The target is a DUF3224 domain-containing protein from Alteromonadales: MTATGTFEVDLSPQKDEAAPVGRMLIDKTYQGDLVGKGIGQMISKRTDNGVAVYFAIEEFEGTLQGKSGTFTLLHNGKMSAEVQSLDITILEGSASGELTGLTGAMRIIQQDGKHSYELDFEL

Our starting antibody Fv, with heavy chain (HC) and light chain (LC) each numbered sequentially: VH: EVQLVESGGGLVQPGGSLKLSCAASGFTFSDYDMNWVRQAPGKGLEWVARINSKASNYDTYYADSVKDRFTISRDDSKNTAYLQMNNLKTEDTAVYYCARDLYGDDDKFDYWGQGTLVTVSS VL: QTVVTQEPSLTVSPGGTVTLTCGSSTGRLTPFMLFNWVQQKPGQAPRGLIGSTAYRISGTPARFSGSLLGGKAALTLSGVQPEDEAEYYCLLQYGVTRVFGGGTKLTVL

Backbone model:
């Protein structure tokens, strides 16, 4: 099954004097087949030669095609001079409510200043 | 106090060469990446080149507009960065600034020099 | 070829609030993009204000804040002062790419 829609995202940098990596809070508002909020934490690292990585844990609360619940998204983003990848998956066992047992993966598509998603899922 | 002083600008004909210097003081120069940024008369800023710190193996990067014509270098024993400019064109006419940045996520382009004028006229 | 776009000019009254924006030509905002803000007062060399999208560089007044807003980088000045009249450049950092925007001339009237 596939869910599609858009989201708005705000990123808030967090300053930790002891932390060796960058940290941001994620605040998303989902529209379309997902309706709700995504709140998360992101950590990142860059090298001076242009390689970068980020990891995030995002908690969704809302509805998926009219079914209410929560679930966790795991982000693994990588960049180098030649390749960009972004792997987003539902943490197995994280879903609650009417979404219990939800599994899947999400793709993010950015065009014309909009953030679109495609969630391939099984419930 | 942090200071950056550019020198070596001047008037040159198209096809000519110049070497700019950026003398640094008031900080541990070898810890910083060094950049050249230019500003044509009445125009905005254009990034030109970067040389990474010692810890980042002195890697160099160039804007496409100057690639293969300009060479950035540094001598950490003299606290000085350089820009060798070859095959100069009239569109290279600008004030050339040096600016430092620290590798990492925080302090980028915090201090700049006062600039040195390069005029390329036919 | 990445182009970074800023408003050419903005006007604000003393004590007012203004937001300058910085967008890339792709219209994309990714976690890999960092935006820096540089101030250039008339007749002076540039000076860094904001690094890594939101981090105030030492000596930057607290009335300056950097953020991400509506798919763009933003510089917000709250309680604008007459000495804030300057040109403001956004610098996109993306991998090894460094691209300045065209600059925003801020007039304080």
């Amino acid at each position: 099954m596939t869910a599609t829609g858009t989201f708005e995202v705000d990123l808030s940098p967090q300053k930790d004097e002891a932390a060796p990596v960058g940290r941001m809070l994620i605040d998303k508002t989902y529209q379309g087949d997902l309706v709700g909020k995504g709140i998360g934490q992101m950590i990142s690292k860059r090298t001076d030669n242009g390689v970068a990585v980020y990891f995030a844990i995002e908690e969704f609360e809302g509805t998926l095609q009219g079914k209410s619940g929560t679930f966790t998204l795991l982000h693994n983003g990588k960049m180098s001079a030649e390749v960009q990848s972004l792997d987003i998956t539902i943490l197995e066992g994280s879903a609650s409510g009417e979404l219990t047992g939800l599994t899947g993966a999400m793709r993010i598509i950015q065009q014309d200043g909009k953030h679109s998603y495609e969630l391939d899922f099984e419930l | 106090e942090v200071q950056l002083v550019e020198s070596g600008g001047g008037l040159v004909q198209p096809g000519g060469s110049l070497k700019l210097s950026c003398a640094a003081s008031g900080f541990t120069f070898s810890d910083y990446d060094m950049n050249w940024v230019r500003q044509a008369p009445g125009k905005g800023l254009e990034w030109v080149a970067r040389i990474n710190s010692k810890a980042s193996n002195y890697d160099t990067y160039y804007a496409d507009s100057v690639k293969d014509r300009f060479t950035i270098s540094r001598d950490d024993s003299k606290n000085t960065a350089y820009l060798q400019m070859n095959n100069l064109k009239t569109e290279d006419t600008a004030v050339y600034y040096c600016a430092r940045d620290l590798y990492g996520d925080d302090d980028k382009f915090d201090y700049w020099g006062q600039g040195t004028l390069v005029t390329v006229s036919s | 070829q990445t182009v970074v776009t800023q408003e050419p000019s903005l006007t604000v009254s003393p004590g007012g609030t203004v937001t300058l924006t910085c967008g890339s030509s792709t219209g994309r905002l990714t976690p890999f993009m960092l935006f820096n803000w540089v101030q250039q007062k008339p007749g002076q060399a540039p000076r860094g204000l904001i690094g890594s999208t939101a981090y105030r560089i030492s000596g930057t007044p607290a009335r300056f804040s950097g953020s991400l807003l509506g798919g763009k980088a933003a510089l917000t000045l709250s309680g604008v002062q007459p000495e804030d009249e300057a040109e403001y450049y956004c610098l996109l950092q993306y991998g090894v790419t460094r691209v300045f925007g065209g600059g925003t001339k801020l007039t304080v009237l």

All the structures and effects we discuss are predictions rather than measurements, and real binding may differ.

## Mutant 1: HC Asp105

We mutate HC aspartate 105 to proline, and computed binding goes down sharply. This CDR-H3 aspartate has no stable target contact, yet the mutant cannot be placed reliably. Proline may restrict the loop's backbone, but the contacts offer no explanation.

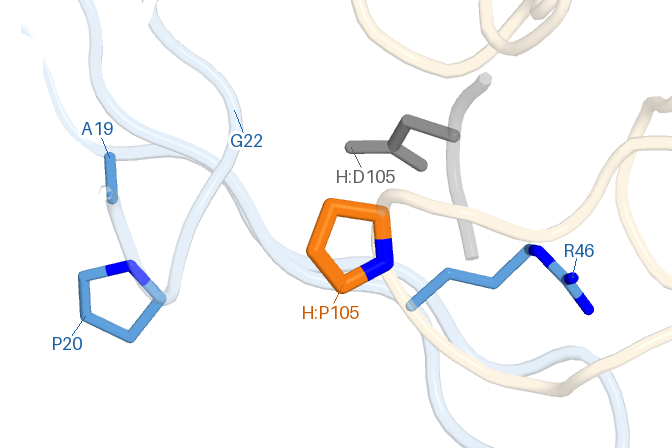
HC aspartate 105 (gray) to proline (orange), with target Ala19, Pro20, Gly22 and Arg46 in blue. These views use one predicted model apiece and draw its polar contacts as dashes; the text goes by what most predictions agree on, which may be fewer bonds.

## Mutant 2: LC Phe32

LC phenylalanine 32 to proline is predicted to destabilize the complex severely. From CDR-L1, the ring lies across the target's strands, touching Ala52, Val53, Tyr54, Gly77, Lys78, Met79 and Gln84. Proline presumably cannot cover that surface, and no convincing binding mode remains.

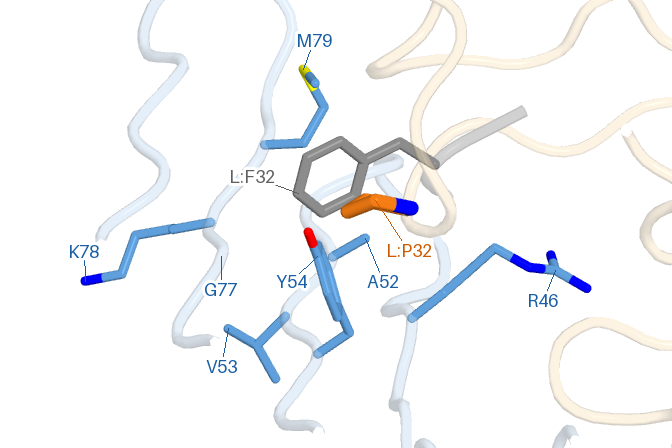
LC phenylalanine 32 to proline, with target Ala52, Tyr54 and Met79.

## Mutant 3: HC Asp105 and LC Leu29

With HC aspartate 105 to glutamine and LC leucine 29 to threonine, the modelled interface deteriorates. The leucine's backbone hydrogen-bonds to target Gln110. Threonine could in principle do the same, but the mutant's placement is uncertain, and we cannot assign blame to either mutation.

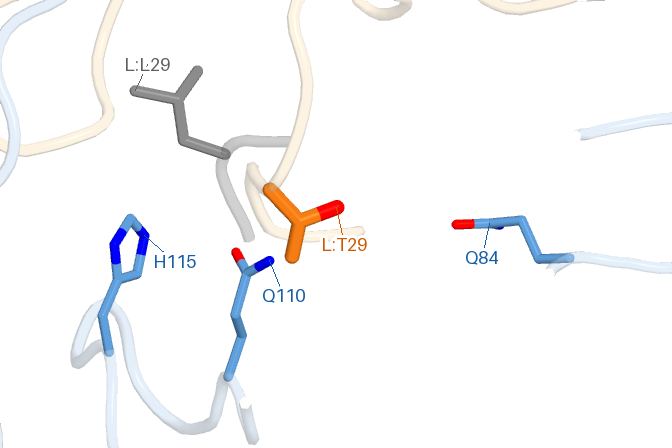
LC leucine 29 to threonine, overlaid on the earlier pose, with target Gln84, Gln110 and His115.

## Mutant 4: LC Tyr55

Next is LC tyrosine 55 to phenylalanine, and computed binding goes up. In CDR-L2, the tyrosine rests against target Pro13 and Lys15. Phenylalanine keeps those contacts and adds Gln14, perhaps because the ring settles more easily without a hydroxyl to satisfy. This becomes the incumbent, the best design so far, on which we build.

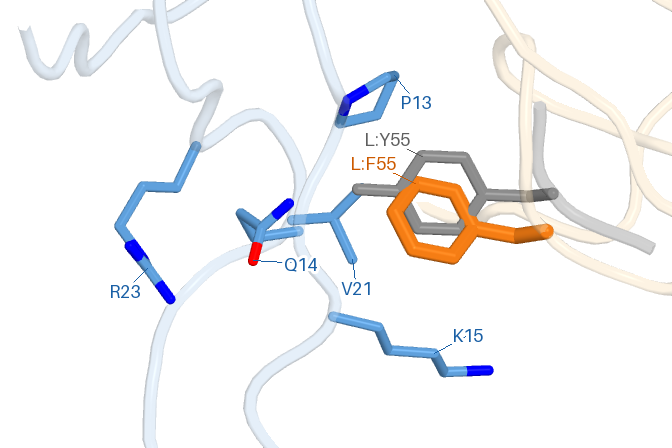
LC tyrosine 55 to phenylalanine, with target Pro13, Gln14 and Lys15.

## Mutant 5: HC Ser56

When we take HC serine 56 to aspartate, the modelled interface deteriorates badly. This CDR-H2 serine touches target Asp48 and hydrogen-bonds to it. Aspartate would set one negative charge against another, with HC Asp33 already near Asp48. Repulsion probably explains why no dependable pose emerges.

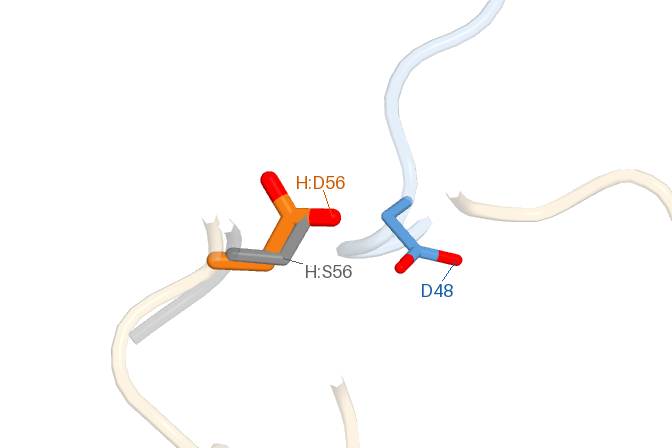
HC serine 56 to aspartate, overlaid on the earlier pose, with target Asp48.

## Mutant 6: LC Gly95

LC glycine 95 to serine leaves computed binding essentially unchanged. The CDR-L3 glycine only grazes target Gly50 and Met79, whereas serine hydrogen-bonds to the Gly50 backbone and leans on Met79. The added contacts bring no evident gain, so the incumbent keeps glycine.

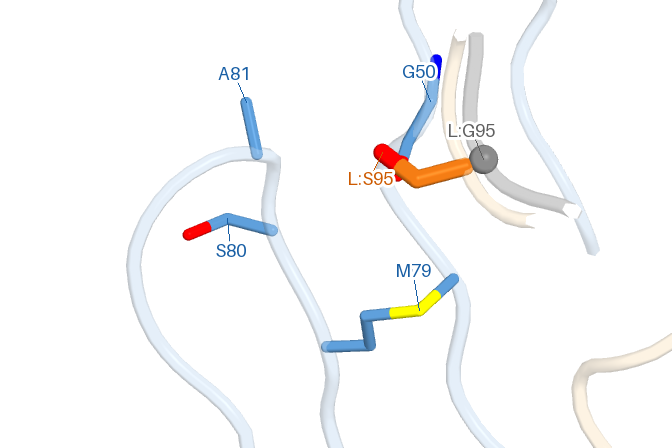
LC glycine 95 to serine, with target Gly50 and Met79.

## Mutant 7: LC Pro31

LC proline 31 to arginine is predicted to destabilize the complex greatly. The proline nestles against target Met42 and Tyr54, and its backbone hydrogen-bonds to target Arg46. A long, charged side chain probably fits poorly in this largely hydrophobic spot, and the mutant has no trustworthy placement.

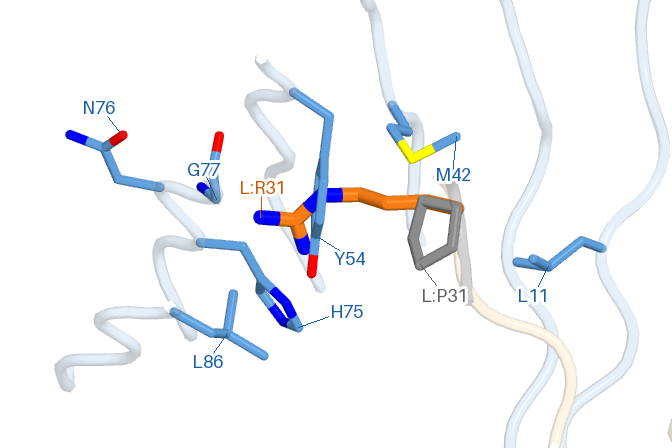
LC proline 31 to arginine, overlaid on the earlier pose, with target Met42, Tyr54 and Leu86.

## Mutant 8: LC Val96

With LC valine 96 to tyrosine, computed binding goes down steeply. The valine, in CDR-L3, sits against target loop residue Asn49. We lose any clear pose, possibly because there is too little room for an aromatic ring.

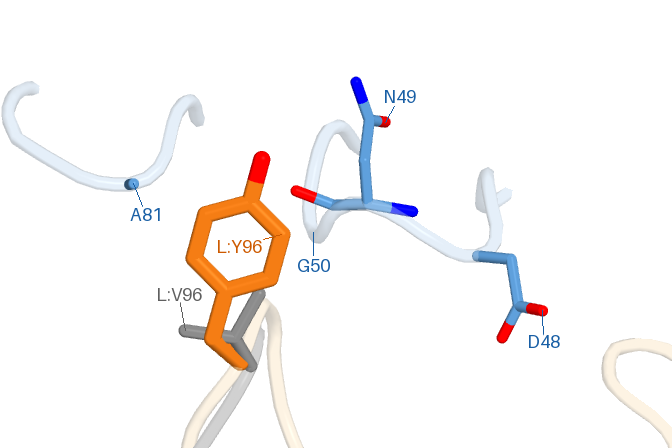
LC valine 96 to tyrosine, overlaid on the earlier pose, with target Asp48, Asn49 and Gly50.

## Mutant 9: HC Asp106

We change HC aspartate 106 to valine, and the modelled interface deteriorates severely. This CDR-H3 aspartate only brushes target Lys15, yet the mutant's position becomes uncertain. So light a contact explains little, though charge attraction or loop shape may matter.

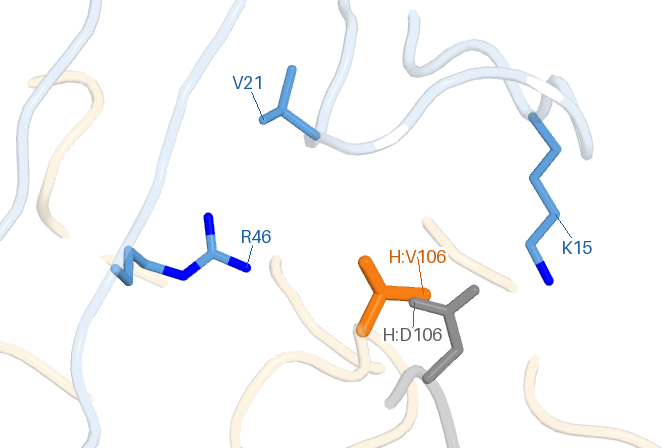
HC aspartate 106 to valine, with target Lys15, Val21 and Arg46.

## Mutant 10: HC Arg50 and LC Phe55

Together, HC arginine 50 to glycine and LC phenylalanine 55 to leucine are predicted to destabilize the complex strongly. Glycine removes the side chain that hydrogen-bonds to the backbone of target Asp48, while leucine replaces the ring lying along target Pro13 to Lys15. Either loss could explain why the mutant finds no credible pose.

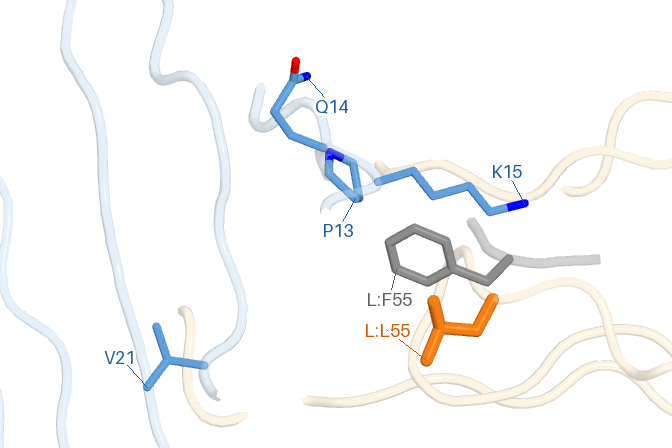
LC phenylalanine 55 to leucine, with target Pro13, Gln14 and Lys15.

## Mutant 11: LC Thr53

For LC threonine 53 to methionine, computed binding goes down. The compact CDR-L2 threonine contacts target Pro13. Methionine may be too long here, although the new pose is too uncertain to tell.

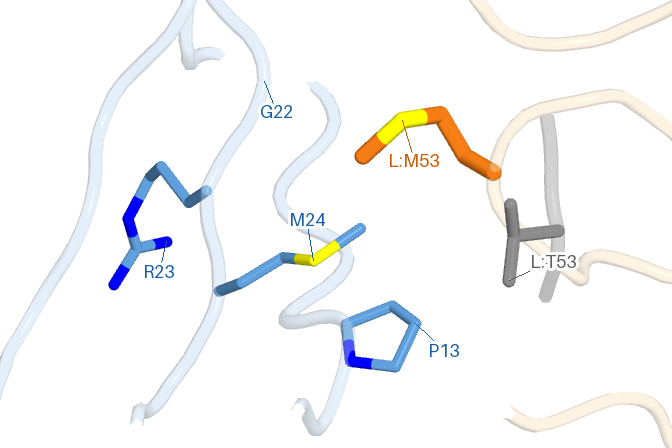
LC threonine 53 to methionine, with target Pro13, Arg23 and Met24.

## Mutant 12: HC Tyr103 and LC Arg28

We combine HC tyrosine 103 to glycine with LC arginine 28 to valine, and the modelled interface improves. The tyrosine hydrogen-bonds to the backbone of target Arg46 and touches Thr47 and Asp48, whereas glycine hardly reaches Asp48. But HC Asp105 now takes up a bond to the Arg46 backbone and contacts target Lys45, and HC Asn52 bonds to the Asp48 backbone.

Meanwhile, LC Val28 settles against target Gln110, which arginine only skims. Glycine may let CDR-H3 rearrange, but we cannot divide the credit. Both mutations enter the incumbent.

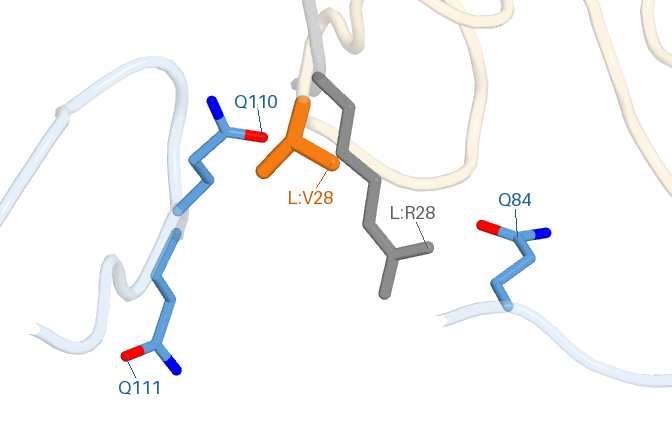
LC arginine 28 to valine, with target Gln84, Gln110 and Gln111.

## Mutant 13: HC Ser56

HC serine 56 to arginine is predicted to destabilize the complex. Arginine replaces serine's hydrogen bond to target Asp48 with a salt bridge. However, HC Arg50 loses its own salt bridge to Asp48, and HC Asn52 loses its bond to that residue's backbone. With both aspartate and arginine faring worse, a small neutral partner seems to suit this crowded site.

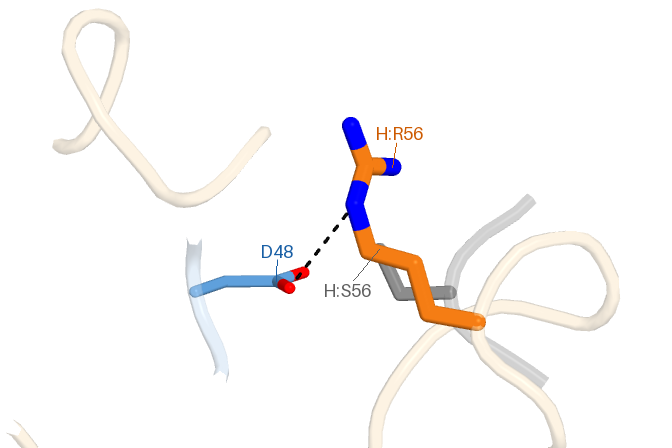
HC serine 56 to arginine, with target Asp48.

## Mutant 14: HC Asp105

We try HC aspartate 105 to proline on the present incumbent, and computed binding goes down. The aspartate now lies against target Lys45 and Arg46, forming a salt bridge with Arg46 and hydrogen-bonding to its backbone. Uncharged proline holds no lasting contact, and the bond from HC Asn52 to target Asp48 also disappears. These losses likely explain the decline.

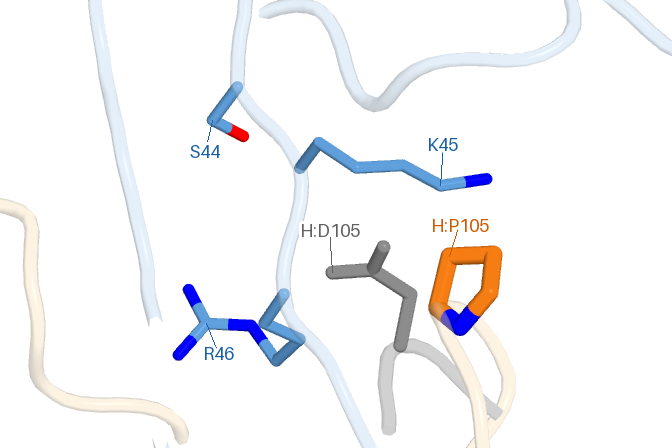
HC aspartate 105 to proline, with target Ser44, Lys45 and Arg46.

## Mutant 15: LC Thr30

LC threonine 30 to leucine is predicted to stabilize the complex greatly. Threonine makes only glancing contact with target Gln110, whereas leucine meets target Leu11, a hydrophobic match that appears to reseat CDR-L1.

The backbones of LC Thr26 and Gly27 gain hydrogen bonds to target Gln110 and Gln84, respectively, and LC Val28 shifts its packing from Gln110 to target Met79. In exchange, LC Tyr94 loses its bond to Gln84, and LC Val96 leaves target Asn49. We carry this leucine forward.

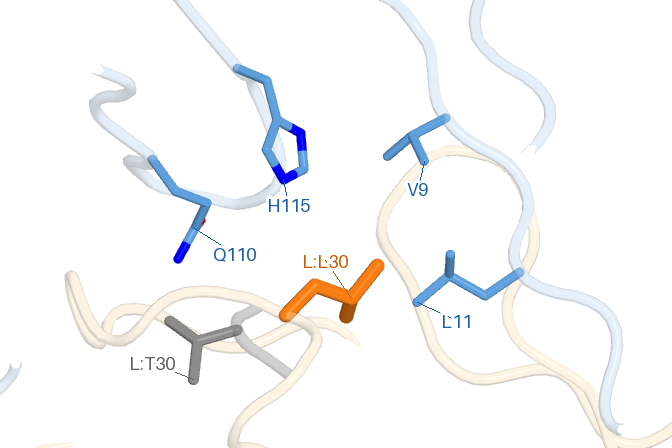
LC threonine 30 to leucine, with target Val9, Leu11 and Gln110.

## Mutant 16: HC Asp105 and LC Ala54

With HC aspartate 105 to glycine and LC alanine 54 to threonine, the modelled interface deteriorates. Glycine gives up the salt bridge and hydrogen bond to target Arg46, while threonine keeps alanine's contact with target Pro13. HC Gly104 gains a backbone bond to target Asp48, but LC Tyr94 and Thr97 lose target Glu82. We may suspect the missing aspartate, though the mutations are not tested separately.

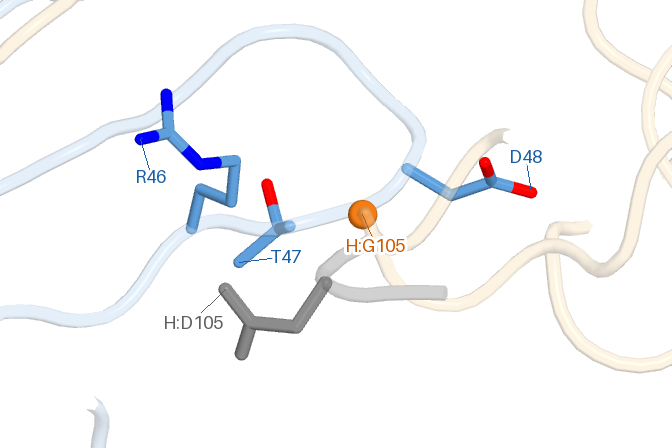
HC aspartate 105 to glycine, with the old binder overlaid on the new pose, beside target Arg46, Thr47 and Asp48.

## What the predictions favor

Our best design is mutant 15, carrying HC Gly103 and LC Val28, Leu30 and Phe55. Its interface is confidently modelled, and its computed binding is far above the start's.

Here is its sequence: VH: EVQLVESGGGLVQPGGSLKLSCAASGFTFSDYDMNWVRQAPGKGLEWVARINSKASNYDTYYADSVKDRFTISRDDSKNTAYLQMNNLKTEDTAVYYCARDLGGDDDKFDYWGQGTLVTVSS VL: QTVVTQEPSLTVSPGGTVTLTCGSSTGVLLPFMLFNWVQQKPGQAPRGLIGSTAFRISGTPARFSGSLLGGKAALTLSGVQPEDEAEYYCLLQYGVTRVFGGGTKLTVL

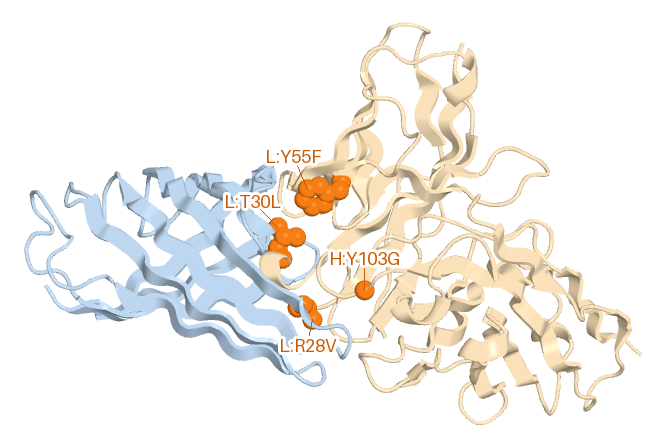
The whole final complex, with the target pale blue, the binder pale orange and side chains that differ from the start as orange spheres.

On the target's strands, the predictions favor a hydrophobic CDR-L1. LC Val28 meets target Met79, LC Leu29 meets Leu86 and Ile108, and LC Leu30 meets Leu11, while LC Pro31 and Phe32 cover the area around Tyr54. The framework contributes too, with LC Leu68, Gly70 and Gly71 bonding backbone to backbone along target Val9 and Leu11.

Near target Pro13, the favored residues are a compact threonine at LC 53 and phenylalanine at LC 55, although that ring is not among the final contacts.

The target's charged patch calls for polar partners: aspartate at HC 105 for Arg46, and HC Arg50, Asn52 and a small, neutral Ser56 for Asp48. HC Gly103 is favored as tested, alongside LC Val28, and HC Asp106 appears worth keeping despite its scant contact.

The predictions disfavor proline at HC 105 or LC 32, either charge at HC 56, arginine at LC 31, and larger side chains such as methionine at LC 53 or tyrosine at LC 96.